# Editing a nanobody against a Streptomyces MmpS family membrane protein

The target, an MmpS family membrane protein or one domain of it: MTIHDPHRPGEGMVTFRVTGQGVDDLTYAVQAPGDSGSEEQVTRPELPWFVVTEARGVGAMPMLTLTLDGPDAYAECEILTDGAPAVRGTVHGPAATAVFMARAAAS

The starting nanobody: QLQLQESGPGLVKPSETLSLTCTVSGGSISNRYYIWGWIRQPPGKGLEWIGDIIYSGYAFYNPSLENRVTISVDTSKNQFSLKLSSVTAADTAVYYCARGESTRSSGRALDVRGQGTLVTVSS

Predicted structure:
């Protein structure tokens, strides 16, 4: 069980949002150098889909990957950090991979 | 139309370097509006973004891999490549090359991929 602590230095909130249709699989994570243990996979998510999670550590990079399947598949994806839009994009199928990632503004 | 084709060894020994090349046809790797990336899918797991590169040679990497990964571009051959050092069994996966659109912000989407090539790390 992961406990969110908004008062901890270097920690924040990340929201992943996906709309559209025909998403076969998605994986979301907040990746940091030397840390790869928080990946989550969702198969055939019902859309619209979202999740709120935490960012831990300096240099953390929120990432969302997804695959599209089907002739009418498309996705509109957003990553928000601390409630503010960091990245947004779209991708169309029929068999495509979308990778969205956000970086800290000062990087 | 646009086609991406992975090539490279399918079997790599532990501790060695995995090396793959993606050949682009039906389009130009020098196009300023595109990024060129590597994605992998370990058995029974989701897709993992490895990194991507733009025409000028500027590369971006998954932080969990960045100390072991190098992506390069050769515009004269219309190719880009992946090197992943010090591999272990955890690096066994199907590796895909892909194209995405370059953005002014930090966000990227990779929306075209090759057929994929299985790389097995085994002694």
């Amino acid at each position: 069980m992961t406990i969110h602590d908004p008062h901890r230095p270097g920690e924040g909130m990340v929201t992943f949002r996906v709309t559209g249709q025909g998403v076969d699989d998605l994986t979301y994570a907040v990746q940091a150098p030397g840390d790869s243990g928080s990946e989550e996979q969702v198969t055939r998510p019902e859309l619209p889909w979202f999740v709120v999670t935490e960012a831990r550590g300096v240099g953390a990079m929120p990432m969302l990957t997804l695959t599209l399947d089907g002739p009418d598949a498309y996705a509109e994806c957003e990553i928000l950090t601390d409630g503010a839009p960091a990245v947004r994009g779209t991708v169309h199928g029929p068999a495509a991979t979308a990778v969205f990632m956000a970086r800290a503004a000062a990087s | 139309q646009l086609q991406l084709q992975e090539s490279g060894p399918g079997l790599v020994k532990p501790s060695e370097t995995l090396s793959l090349t993606c050949t682009v046809s039906g389009g130009s790797i020098s196009n300023r509006y595109y990024i060129w990336g590597w994605i992998r899918q370990p058995p029974g797991k989701g897709l993992e973004w490895i990194g991507d590169i733009i025409y000028s040679g500027y590369a971006f990497y998954n932080p969990s891999l960045e100390n072991r990964v190098t992506i390069s571009v050769d515009t004269s051959k219309n190719q880009f490549s992946l090197k992943l050092s010090s591999v272990t069994a955890a690096d066994t996966a199907v590796y895909y090359c892909a194209r995405g659109e370059s953005t002014r912000s930090s966000g990227r989407a990779l929306d075209v991929r090759g057929q994929g090539t299985l790389v097995t790390v085994s002694s």

The site is a set of target strands and their neighboring loops. Nanobody framework residues I39 and W49 cover a hydrophobic patch formed by target M61, M63, V99 and M101, while CDR3 reaches target F100 and the positively charged target R103.

Numbering is sequential along each chain and follows no antibody scheme. Residues belong to the nanobody unless marked as the target's. Every structure and outcome here is computed, and none comes from a measurement. Each design is compared with the parent sequence, the best one so far.

## 1. R108Q and D111R

Problem: What happens when R108Q and D111R rearrange the charges of CDR3?

Solution: The pair is predicted to be beneficial and enters the parent sequence. R108 sat near target R103, like charge against like. Neutral Q108 rests against that arginine and forms a backbone hydrogen bond with target M101. R111 bonds to the backbone of target T90, whereas D111 only grazed target T97. D52 also gains a salt bridge to target R103. Relieved repulsion plausibly helps, though neither edit is isolated.

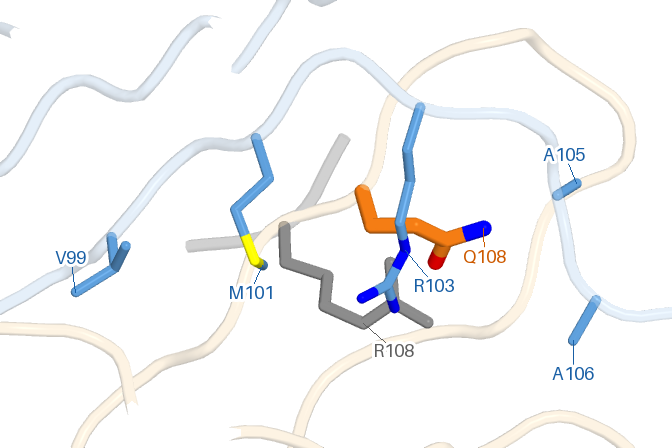
R108Q beside target M101 and R103, with the old side chain gray, the new one orange and target residues blue. Only one of the repeated predictions is pictured each time, with dashes for its possible hydrogen bonds; the text goes by what most predictions agree on, which may be fewer bonds.

## 2. F60V and T103V

Problem: How do F60V in CDR2 and T103V in CDR3 fare?

Solution: The design underperforms in silico and has no reliable pose. F60 lay against target R103 and A106, while T103 hardly reached the target, so the lost aromatic ring is the likelier cause.

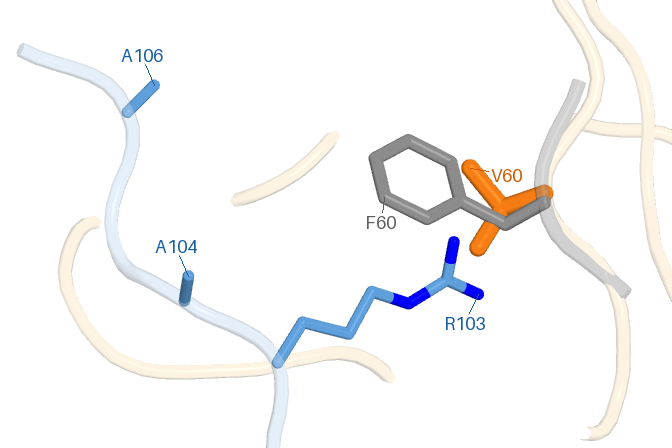
F60V near target R103, A104 and A106.

## 3. D52Y and A109V

Problem: What comes of D52Y in CDR2 with A109V in CDR3?

Solution: The pair is predicted to be neutral and is not kept. Y52 gives up the salt bridge to target R103 but meets target M101, perhaps in compensation. V109, like the alanine, sits against target F100.

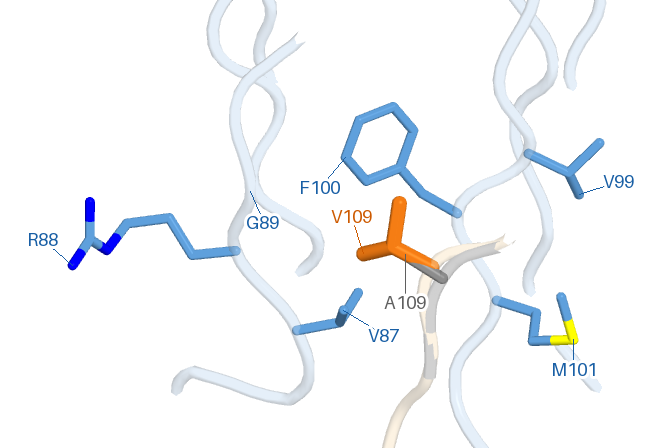
A109V near target V99, F100 and M101.

## 4. S106G and Q108K

Problem: What do S106G and Q108K do in CDR3?

Solution: Predicted affinity stays about level, so the parent sequence stands. G106 loses serine's hydrogen bond to target A86. K108 keeps the backbone bond to target M101, but D52 and F60 both disengage from target R103.

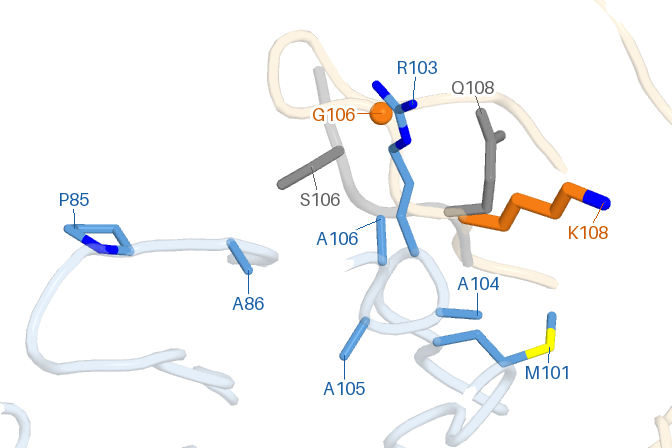
Q108K and S106G near target A86, M101 and R103.

## 5. R104P

Problem: Does R104P in CDR3 make a difference?

Solution: It is predicted to be neutral and is left behind. Neither residue holds a steady target contact, which may be why the loop tolerates such different chemistry.

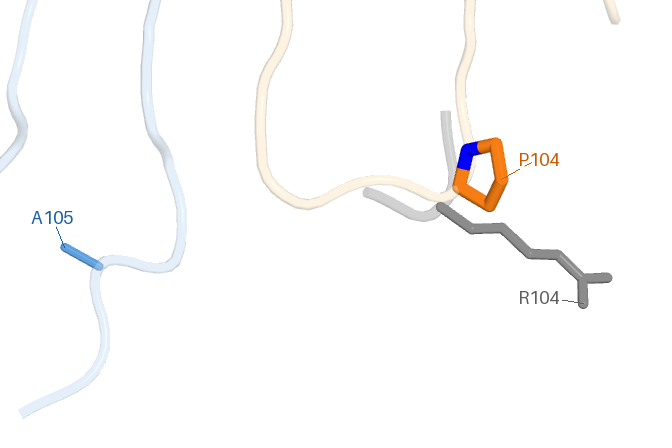
R104P with target A105.

## 6. Q108K and R111D

Problem: How does CDR3 respond to Q108K with R111D?

Solution: These edits are expected to reduce affinity, and no dependable pose emerges. They remove the arginine that bonded to target T90 and restore a positive charge where Q108 met target R103. Either could contribute.

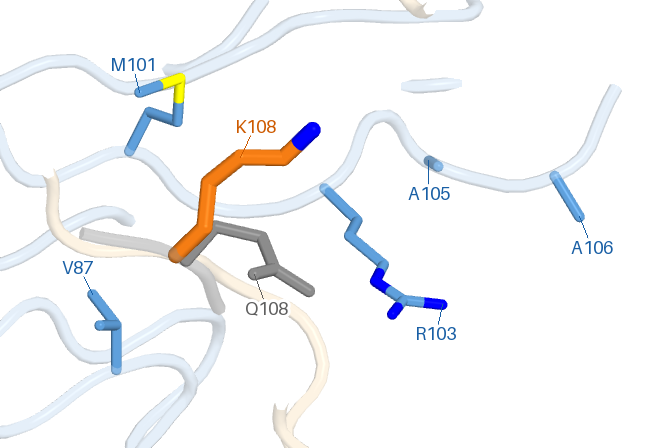
Q108K near target M101, R103 and A105.

## 7. S106G

Problem: What does S106G do alone?

Solution: It outperforms the parent sequence in silico by a wide margin and is carried forward. Serine's hydrogen bond to target A86 disappears, while Q108 gains one to the backbone of target R103. Glycine's flexibility may let the loop settle more favorably. Design 4 differs only by Q108K, so the lysine evidently cancelled this gain.

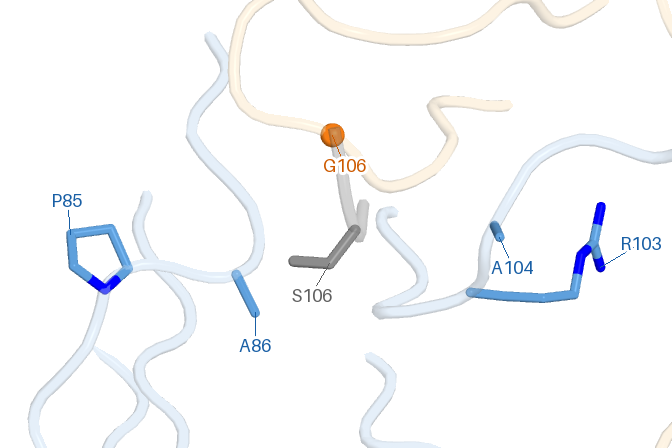
S106G near target P85, A86, R103 and A104.

## 8. Y33L and R104T

Problem: What follows from Y33L in CDR1 and R104T in CDR3?

Solution: The pair is expected to enhance affinity, and both edits join the parent sequence. Neither position touches the target steadily before or after, so contacts do not explain the gain.

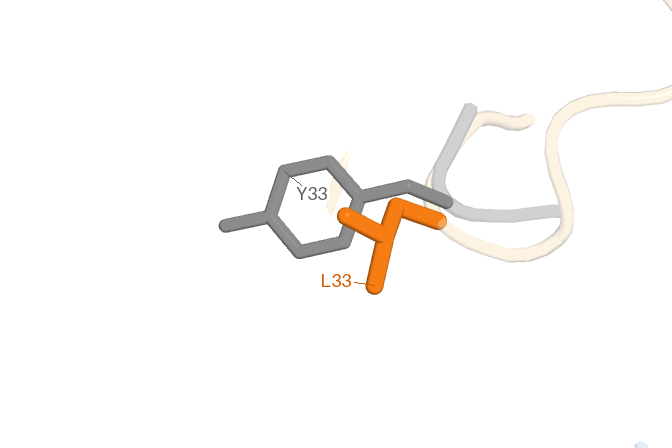
Y33L, with no target residue close enough to draw.

## 9. I35V and A109G

Problem: What if I35V in CDR1 and A109G in CDR3 each trim one carbon?

Solution: The result is predicted to be strongly deleterious, with no trustworthy pose. I35 only brushed target M101 and R103, whereas A109 pressed on target F100. Losing that methyl group, or loosening the backbone there, may be responsible, though I35V cannot be excluded.

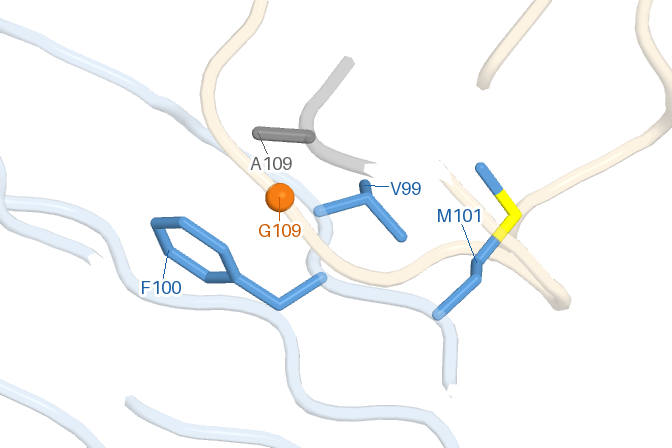
A109G, laid onto the earlier design's pose, near target V99, F100 and M101.

## 10. S105M

Problem: How does S105M in CDR3 compare?

Solution: It underperforms in silico. Methionine keeps serine's contacts with target A86 and V87 and adds target P85 and R88. Elsewhere, S64 leaves target S36 and Q108 loses its bond to the backbone of target R103. The wider local contact may not repay these shifts for this particular side chain.

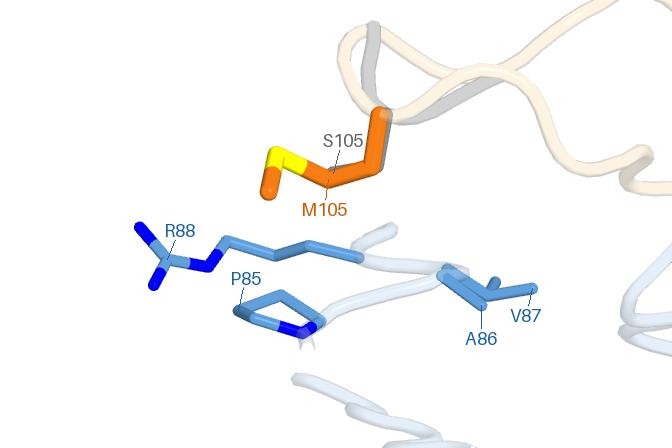
S105M beside target P85, A86, V87 and R88.

## 11. D52G

Problem: What is the effect of D52G in CDR2?

Solution: It is expected to reduce affinity sharply, and the nanobody can no longer be placed with confidence. The salt bridge to target R103 probably matters, and glycine, unlike the tyrosine in design 3, offers no packing in exchange.

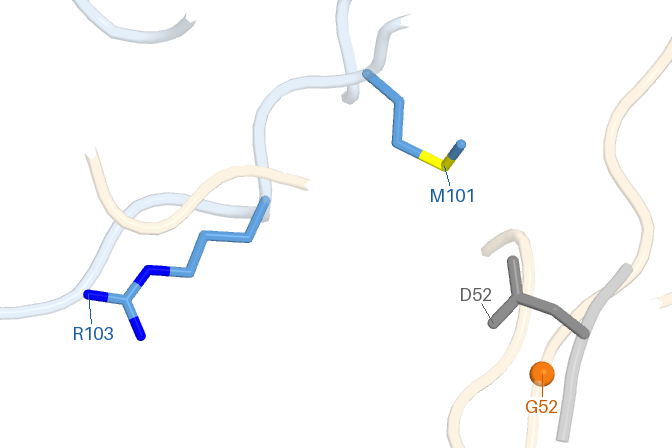
D52G near target M101 and R103.

## 12. I54N and Q108R

Problem: Where do I54N in CDR2 and Q108R in CDR3 lead?

Solution: Together they are predicted to be deleterious. Position 54 had little target contact to lose. R108 retains the backbone bond to target M101, but target R103 loses its contacts with positions 52, 60 and 108, which suggests charge repulsion.

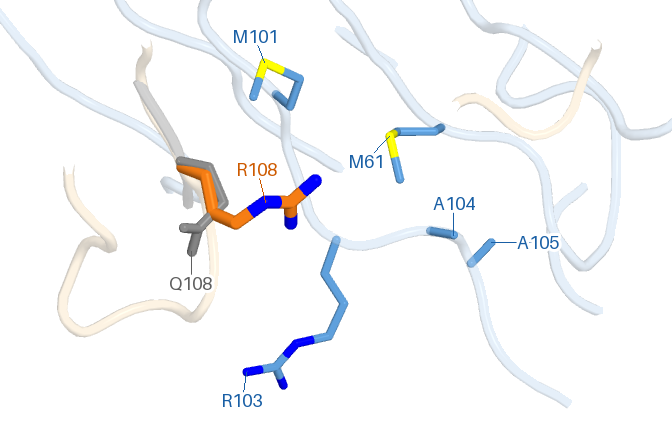
Q108R near target M61, M101 and R103.

## 13. T103Y and G106Q

Problem: What happens when T103Y and G106Q enlarge two CDR3 residues?

Solution: The design underperforms badly in silico, leaving its pose uncertain. T103 skimmed target V87 and R88, and G106 skimmed target A86 and R103 to A105. Crowding or the loss of glycine's flexibility could be to blame.

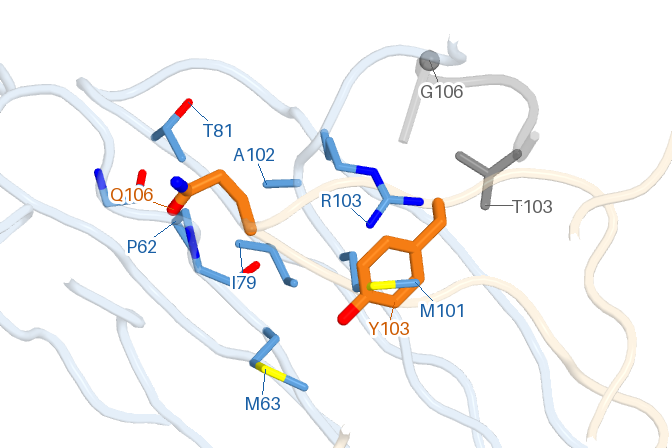
G106Q and T103Y, laid onto the earlier design's pose, with target residues including M63, M101 and R103.

## 14. I35L and L110A

Problem: How do I35L in CDR1 and L110A in CDR3 play out?

Solution: A large drop in affinity is predicted, without a credible pose. L110 made a backbone bond to target V99 and leaned on target M101. Alanine could still make that bond, so lost hydrophobic packing is a reasonable guess, although I35L may contribute.

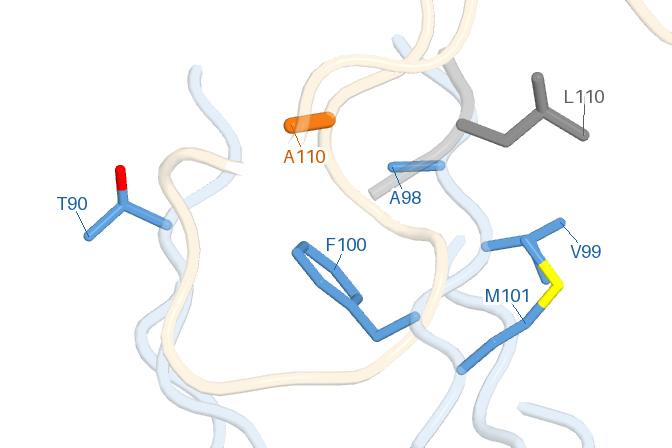
L110A, laid onto the earlier design's pose, near target V99, F100 and M101.

## 15. T104H and Q108K

Problem: What does T104H with Q108K bring to CDR3?

Solution: The pair is predicted to be strongly deleterious. Position 104 still lacks a steady contact. K108 stays on target M101 but loses glutamine's contacts with target R103 and A105, and the D52 salt bridge breaks. This again points to positive charge at 108.

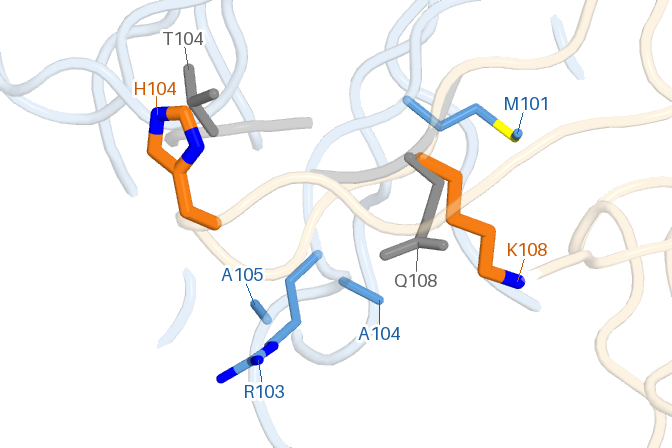
Q108K and T104H with target M101, R103, A104 and A105.

## 16. D52S and S105K

Problem: How does D52S in CDR2 combine with S105K in CDR3?

Solution: The combination is expected to reduce affinity greatly. S52 cannot form the salt bridge, and Y58 and F60 lose their hold on the target loop carrying R103 and A106. K105 keeps contact with target A86 but loses target V87. The similarity to D52G implicates position 52 without clearing the lysine.

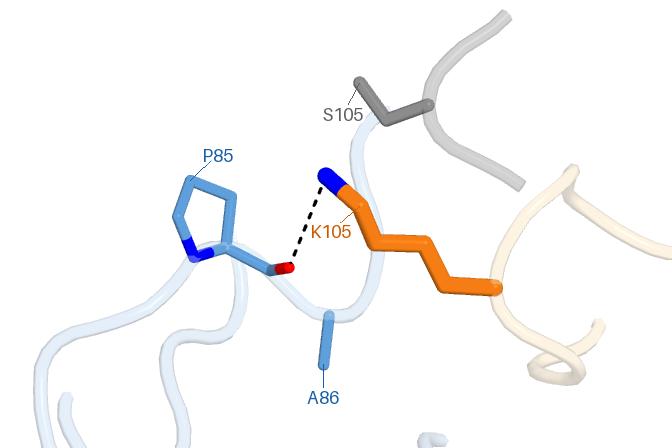
S105K near target P85 and A86, with the old binder laid onto the new pose.

## 17. I54N and S105F

Problem: What results from I54N in CDR2 with S105F in CDR3?

Solution: The design outperforms the parent sequence in silico and replaces it. N54, like the isoleucine, only grazes target A106. Where serine met target A86 and V87, F105 lies across target P85, A86 and R88. Q108 loses its bond to target R103, as with S105M. A rigid ring may suit this surface better than flexible methionine, but the two edits are not separated.

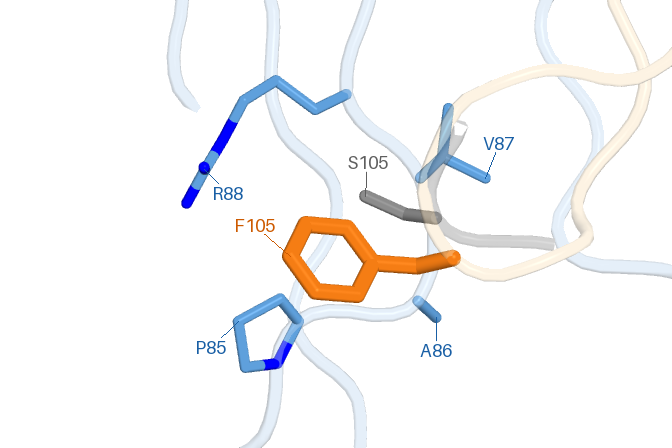
S105F beside target P85, A86, V87 and R88.

## What this target wants

Design 17 is the best overall and far outperforms the start in silico, with a confidently predicted interface. It carries Y33L, I54N, R104T, S105F, S106G, R108Q and D111R.

The final sequence: QLQLQESGPGLVKPSETLSLTCTVSGGSISNRLYIWGWIRQPPGKGLEWIGDINYSGYAFYNPSLENRVTISVDTSKNQFSLKLSSVTAADTAVYYCARGESTTFGGQALRVRGQGTLVTVSS

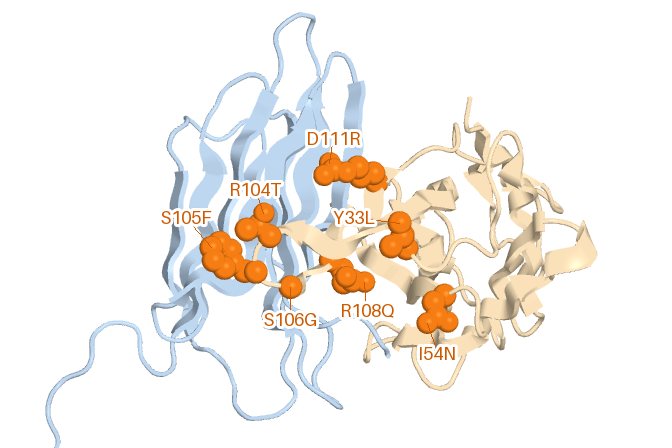
The final complex, with the target pale blue, the binder pale orange and side chains that differ from the start as orange spheres.

The predictions favor a CDR3 that pairs with the target like an extra strand: Q108, L110 and V112 make backbone bonds to target M101, V99 and T97, and T104 adds one to target R88. Framework I39 and W49, never edited, cover the hydrophobic patch.

Around target R103, they favor acidic D52, aromatic F60, neutral Q108 and glycine at 106, the clearest single gain. Paired edits also support phenylalanine at 105, a small hydrophobic residue at 109 against target F100, leucine at 110 and arginine at 111 reaching target T90.

They argue against positive charge at 108, glycine or serine at 52, and methionine at 105. With less certainty about the individual edits, they also disfavor added bulk at 103 and 106 and trimmed side chains at 109 and 110.